The target is hydroxymethylpyrimidine pyrophosphatase from Propionibacteriaceae.

Target sequence, possibly a single domain of the protein: MNDVLVSDLDGTVVFRDGVRHADRAALQRWHDAGNTLVLDTGKSIDAVRRVWHDEGLLLPDYVIAFTGGVITDAALRPLVEHSHDPGTLAQVADVLDDEQVALYASDIERDYEVFNHVGRTSTILPTFKPASLQWLSTRRLFGIPVFVPQQPDQVRIAAELGRVLASCAAVHRNQDFIDIVPAGATKGSALRELVDHVLPAHGRVITLGDSWNDLSMHEQADLSVTLRSAPREVIDQCDMAVDSAAELIERLLGGSAEPNQAETIPR

Starting minibinder, 84 residues: SAFVDRFKNDPAFRDAVARAMEQDLRSRGLSEEKARAAADYYVEQAAKGGMSALFNYFSDAGSSDYLQKIRQRAEHLLDQQARQ

Modelled complex:
Amino acid sequence: MNDVLVSDLDGTVVFRDGVRHADRAALQRWHDAGNTLVLDTGKSIDAVRRVWHDEGLLLPDYVIAFTGGVITDAALRPLVEHSHDPGTLAQVADVLDDEQVALYASDIERDYEVFNHVGRTSTILPTFKPASLQWLSTRRLFGIPVFVPQQPDQVRIAAELGRVLASCAAVHRNQDFIDIVPAGATKGSALRELVDHVLPAHGRVITLGDSWNDLSMHEQADLSVTLRSAPREVIDQCDMAVDSAAELIERLLGGSAEPNQAETIPR
Amino acid sequence: SAFVDRFKNDPAFRDAVARAMEQDLRSRGLSEEKARAAADYYVEQAAKGGMSALFNYFSDAGSSDYLQKIRQRAEHLLDQQARQ
């Protein structure tokens, strides 16, 4: 009773066609049983609002946004904030000056476009409001996404940003984006902070996520769970694998999920 | 995993990973000095505080191909070194 499910959003609960009916029904049962739901995502708060608009609220009690830069309540009101150091955006912009990329930045309220050398936006992201580097440098920033359409460039650019930003920020690759987050902010560090300082008395912490950027939150779990479709190395780091959030929730509500049930063999 | 365990426990393997990363970054257009500095930084961070920097650099949400490439290259570098 009152177990905590910590789930990644994209590719775990929210898919290209939206939230699957079985997963939505299972999340409702999880809530109705008196359990806690935490969403742990790389998305900005503005991006999470767009998901709520499109898919409806998934009944989270807390949201970890910006890959650990912000912890919110269910209404997306900030409870904990870890902003970028002043000057970080300017350093990023300097590294990217001659690159064929698009640079964005997010404060607590909105996503902004700093510049776009590509001439188009990602098909995944909406058009963002332009804002000058000078104005954004006066804001508390929590995310600095970079759209890199050329995959060989993404690895090189991420490596260079990581070296330059070193102690100031962490650099994460995610599909055709590079996400730059405040130093020390990870899905796992924010989950630890939520567990230690925000959550009331609770049961087990169970994590569900299928990607490399979920490994840090899996390290904080009492039970770490991935999808059977995840990379083998992610599967190897988790206690069990399932086909869906619905499968996991059904097992948890029907009885205890045990580590030996995390086999990759179909049920 | 075998990679994670070896990375944590084998300094020669960590060095081979750094050189494999350097070679790959140079093939992508980074200068020798920048490629070495970046590779050394990522391996140092992974060795000090965990695996997140290494995995975040080498991984994409849907693929382990790049990680496998770097592992294989590191293993070949060690094999070559052992035969000298």

Every structure and binding outcome here is a computational prediction, and none has been measured in an assay.

The first mutant carries A61S, in a binder loop where Ala61 only grazes the target's Asn174, Asp210 and Ser211. The binder bearing A61S is predicted to outperform the starting design, and it becomes the incumbent. Ser61 has no lasting contact with the target. Elsewhere, the binder's Arg28 moves from target Val155 to Pro152, its Lys34 settles against the like-charged target Arg156, and its Leu25 and Ala38 lose their packing against target Ala159. Any benefit is probably indirect, since the serine's own contacts do not explain it.

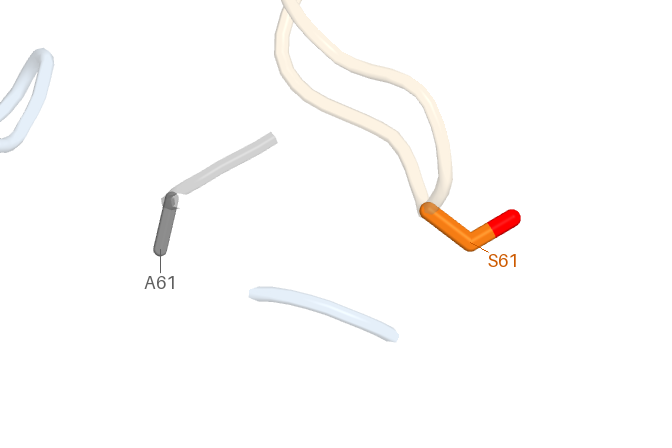
A61S, with the old binder overlaid on the new pose, the old side chain gray and the new one orange; target residues, blue in close-ups, are too distant to appear here. Each close-up shows one of several predicted models, with close polar atoms joined by dashes; the text follows the consensus of the predictions, so the two can differ.

N56Y changes helix 4 of the binder, where Asn56 forms a hydrogen bond with target His172. Predicted binding after N56Y is weaker, so the incumbent stays. Tyr56 lies against the target's His172, Trp212 and Asn213 without hydrogen bonding to them, and binder Ser59 gains contact with Trp212. The ring's added packing apparently does not make up for losing an amide that can bond to this partly polar patch.

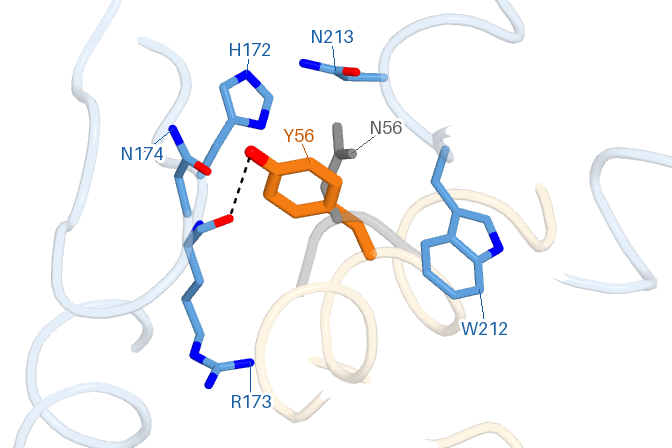
N56Y among target residues His172, Arg173, Asn174, Trp212 and Asn213.

Y41K replaces a tyrosine in binder helix 3 that rests on the target's Ala159, Gly162 and Arg163. Introduced into this binder, Y41K is a predicted setback for binding and is dropped. Lys41 only brushes Gly162, and the pose shifts, with binder Lys34 leaving target Arg156 for a salt bridge to Glu160. Alanine and glycine leave a shallow surface on the target helix, which a broad ring probably covers better than a flexible, charged chain.

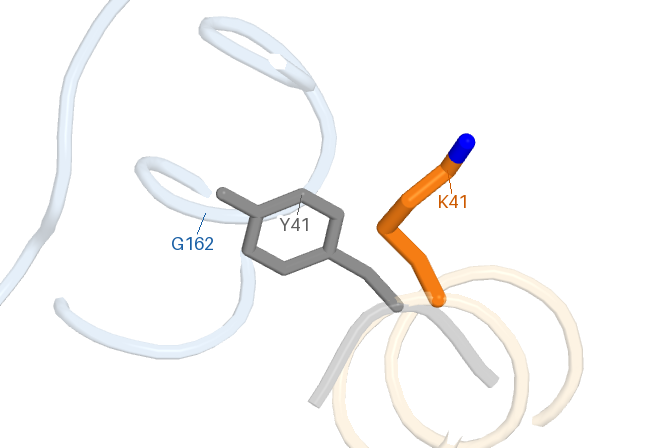
Y41K near target Gly162, with the old binder overlaid on the new pose.

N56Q returns to binder Asn56, the hydrogen-bond partner of target His172. The sequence containing N56Q is predicted to bind the target more tightly, and the mutation joins A61S in the incumbent. Gln56 lies against His172 and hydrogen bonds to target Asn213 and the backbone of target Arg173, while its own backbone also bonds to Arg173. Unlike tyrosine, glutamine keeps the amide, and its extra methylene likely brings new partners within reach.

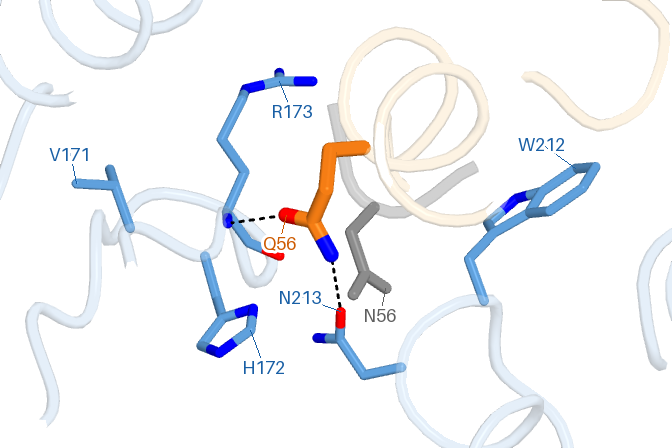
N56Q with target residues Val171, His172, Arg173, Trp212 and Asn213.

S59E alters Ser59 in binder helix 4, which sits against target Arg173. The binder bearing S59E underperforms the incumbent in the prediction and is set aside. Glu59 leans on target Trp212 and makes no salt bridge with the arginine, while binder Gln56 loses its hydrogen bond to target Asn213. The larger, charged side chain may disturb its neighbour without finding a partner for its own charge.

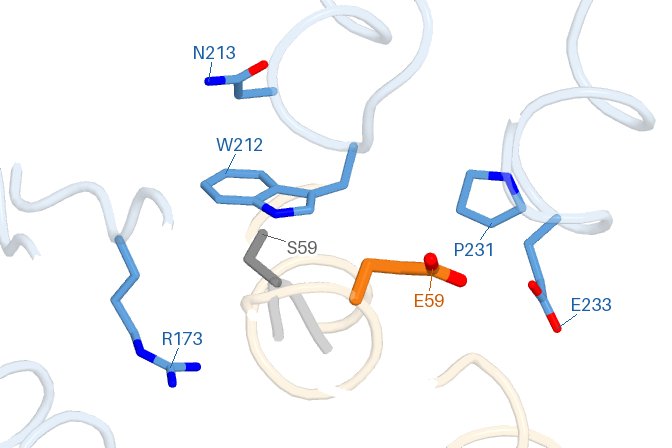
S59E with target residues Arg173, Trp212, Asn213, Pro231 and Glu233.

S64I is in binder helix 5, where Ser64 touches target Pro231. Modelled binding after S64I is weaker, and serine is retained. Ile64 meets the target's Trp212 and Glu233 in a shifted pose. Across the interface, binder Leu25 trades target Val155 for Ala159, and binder Leu30 comes off target Pro152. The bulkier, branched side chain may be pushing the whole binder into a less suitable position.

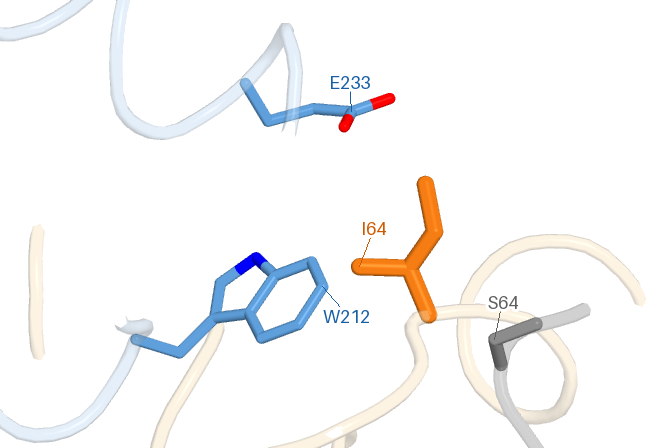
S64I beside target Trp212 and Glu233, with the old binder overlaid on the new pose.

L67R, also in helix 5, replaces a leucine that lies against target Glu233. In this binder, L67R is a computed improvement for binding and is carried forward. Arg67 forms a salt bridge with Glu233, and the pose shifts. Binder Gln56 gains contact with target Trp212 but gives up its bond to Asn213 and the one from its own backbone to Arg173, and binder Phe55 leaves target Leu215. Pairing the carboxylate with a positive charge in place of a hydrocarbon seems to outweigh these losses.

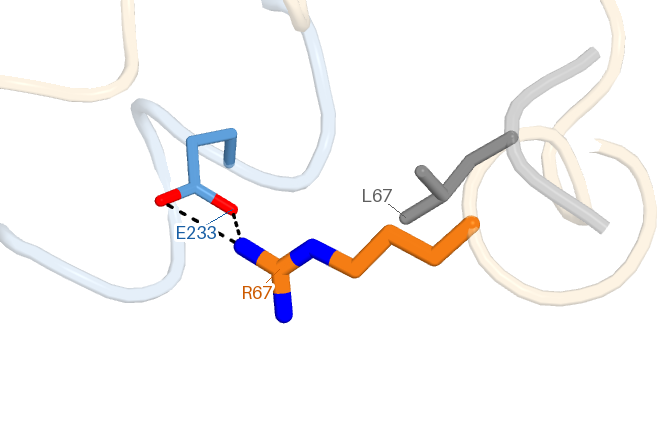
L67R and target Glu233, with the old binder overlaid on the new pose.

Q23E+Y66R changes two binder positions: Gln23 in helix 2 has no persistent target contact, and Tyr66 in helix 5 only skims the target's Trp212 and Glu233. The sequence containing Q23E+Y66R is expected to bind more tightly, and both mutations enter the incumbent. Neither new residue holds a contact with the target, and binder Asp60 goes from hydrogen bonding with target Gln151 to simply resting against it. The contacts do not explain the gain, and neither mutation can be credited alone.

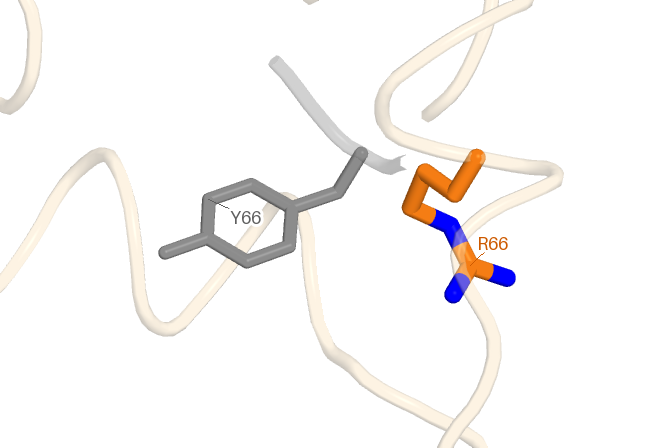
Y66R, with the old binder overlaid on the new pose and no target residue near enough to draw.

Y42W enlarges Tyr42 of binder helix 3, which hydrogen bonds to the backbone of target Val155 and packs against Val155 and Ala159. The binder bearing W at this position is predicted to underperform the incumbent by a wide margin and is discarded. Trp42 keeps the backbone bond, but its ring now lies on the target's Ala158, Ala159 and Arg173. The binder's Arg28 and Asp60 lose their hydrogen bond and packing, respectively, with target Gln151, and its Gln56 rearranges around Arg173. The larger ring plausibly crowds a site that tyrosine fits.

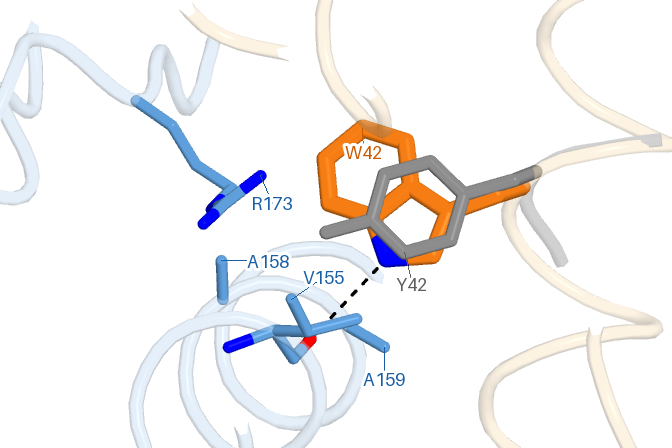
Y42W with target residues Val155, Ala158, Ala159 and Arg173.

L25W+D40Q alters Leu25 in binder helix 2, which contacts target Val155, and Asp40 in helix 3, which just reaches target Arg163. Predicted binding after L25W+D40Q is far weaker, and neither mutation is kept. The mutant cannot be placed reliably on the target, so its contacts are unknown. Tryptophan may be too large for the space beside Val155, but losing the aspartate could matter as well.

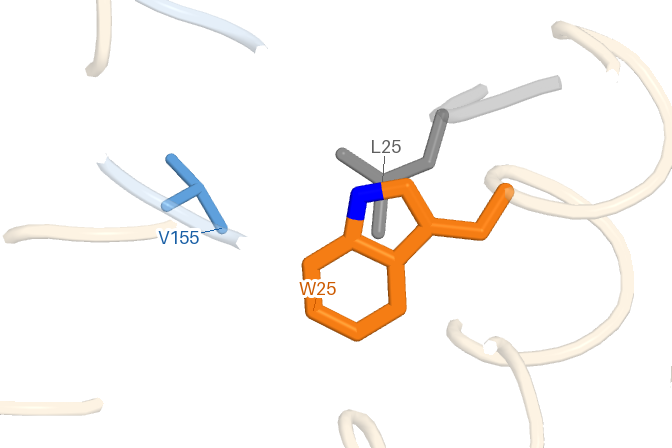
L25W shown with target Val155.

R67Y replaces binder Arg67, the salt-bridge partner of target Glu233. Introduced into the incumbent, R67Y is a modelled setback for binding, so arginine stays. Tyr67 merely lies against Glu233, and the pose shifts. Binder Phe55 regains target Leu215 and binder Gln56 regains its bond to target Asn213, while binder Arg28 loses its bond to target Gln151. With both leucine and tyrosine trailing arginine, charge pairing is the likely advantage here.

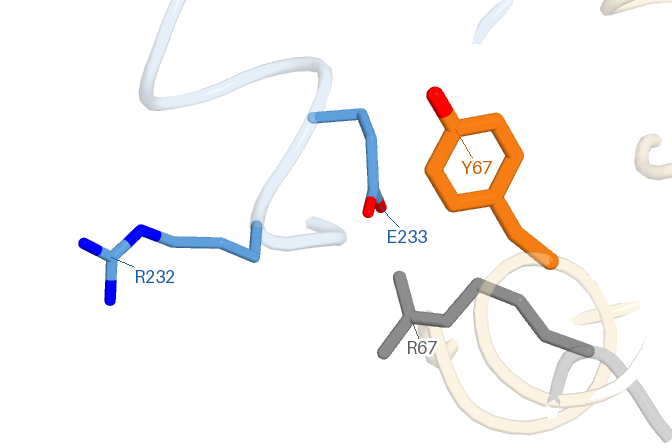
R67Y beside target Arg232 and Glu233.

Y57I changes Tyr57 in binder helix 4, which rests on target Val155. The sequence containing Y57I is predicted to bind more loosely and is not adopted. Ile57 still touches Val155, but binder Arg28 loses its hydrogen bond to target Gln151. The contacts say little more; a shorter, β-branched residue may fill the space or support the helix less well.

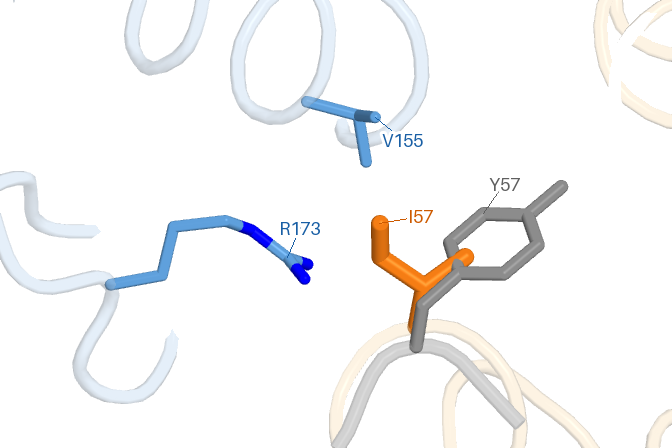
Y57I with target Val155 and Arg173.

A38L lengthens Ala38 in binder helix 3, which makes only glancing contact with the target's Arg156 and Ala159. The binder bearing A38L falls far short of the incumbent in the prediction, and alanine remains. No dependable bound arrangement emerges. Alanine's light contact may reflect a narrow gap between the two helices, with too little room for leucine.

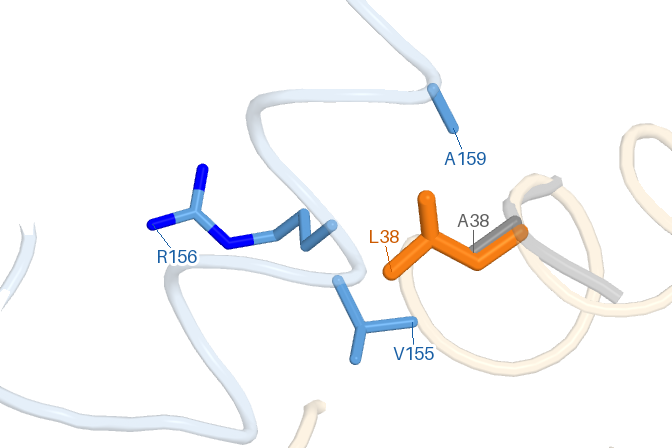
A38L near target Val155, Arg156 and Ala159, with the mutant overlaid on the earlier design's pose.

R66E reverses the charge of binder Arg66, which has no sustained contact with the target. Computed binding after R66E is much weaker, and the incumbent stands. The mutant's placement is too uncertain to assign contacts. One possibility is repulsion from target Glu233, the partner of neighbouring binder Arg67; an effect on the binder's own fold is another.

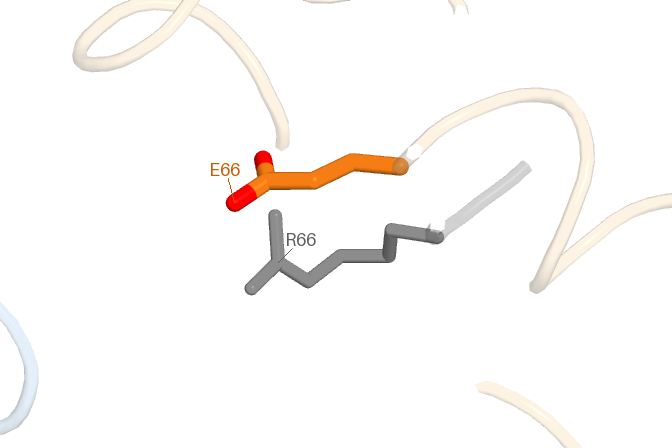
R66E, with no target residue near enough to draw.

D40E adds a methylene to binder Asp40, which lightly touches target Arg163. In this binder, D40E is a large predicted setback for binding and is rejected. Glu40 touches Arg163 just as lightly, while binder Arg28 loses its bond to target Gln151 and binder Gln56 swaps packing against target Arg173 for a bond from its own backbone. These modest changes do not explain so large a drop. The result also cautions against blaming tryptophan alone in L25W+D40Q.

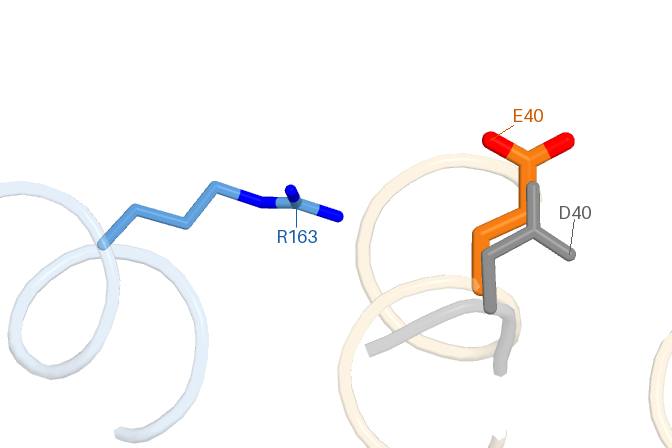
D40E beside target Arg163.

The best design overall carries Q23E+N56Q+A61S+Y66R+L67R. It is predicted to bind far better than the starting design, and its interface is modelled with confidence.

Final sequence: SAFVDRFKNDPAFRDAVARAMEEDLRSRGLSEEKARAAADYYVEQAAKGGMSALFQYFSDSGSSDRRQKIRQRAEHLLDQQARQ

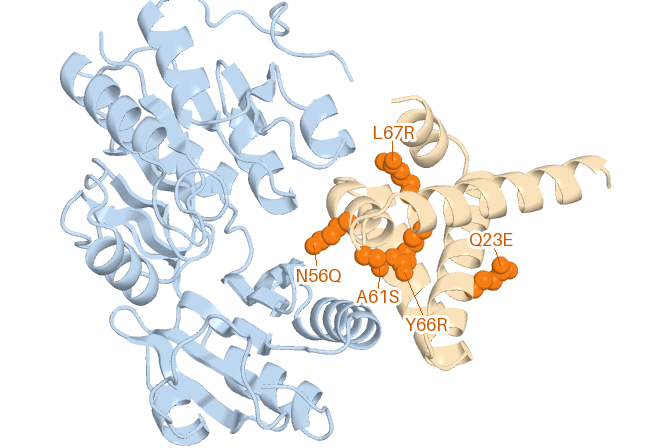
The whole final complex, with the target pale blue, the binder pale orange and the side chains that differ from the start shown as orange spheres.

The predictions favor a binder that covers the target's helical face from Gln151 to Arg163 with closely fitted side chains. Binder Leu25, Tyr42 and Tyr57 gather on target Val155, with Tyr42 also bonding to its backbone, and binder Tyr41 spreads over target Ala159, Gly162 and Arg163. Binder Arg28 and Leu30 meet target Pro152, and Arg28 bonds to Gln151. Tyrosine fares better than the alternative tried at each of binder positions 41, 42 and 57.

Beyond that helix, the predictions favor matched polar groups: a glutamine at binder position 56 reaching the backbone of target Arg173, and an arginine at 67 pairing with target Glu233. In the final model, binder Asp60 adds a salt bridge to Arg173, and binder Phe55 covers target Trp212 and Glu233. Binder Ser61 and the combination of Glu23 and Arg66 are favored despite lacking steady contacts. The binder changes to avoid, on the evidence of the substitutions tried, are extra bulk at 38, 42 or 64, an aromatic ring at 56, negative charge at 59 or 66, loss of the positive charge at 67, and even a conservative replacement of Asp40.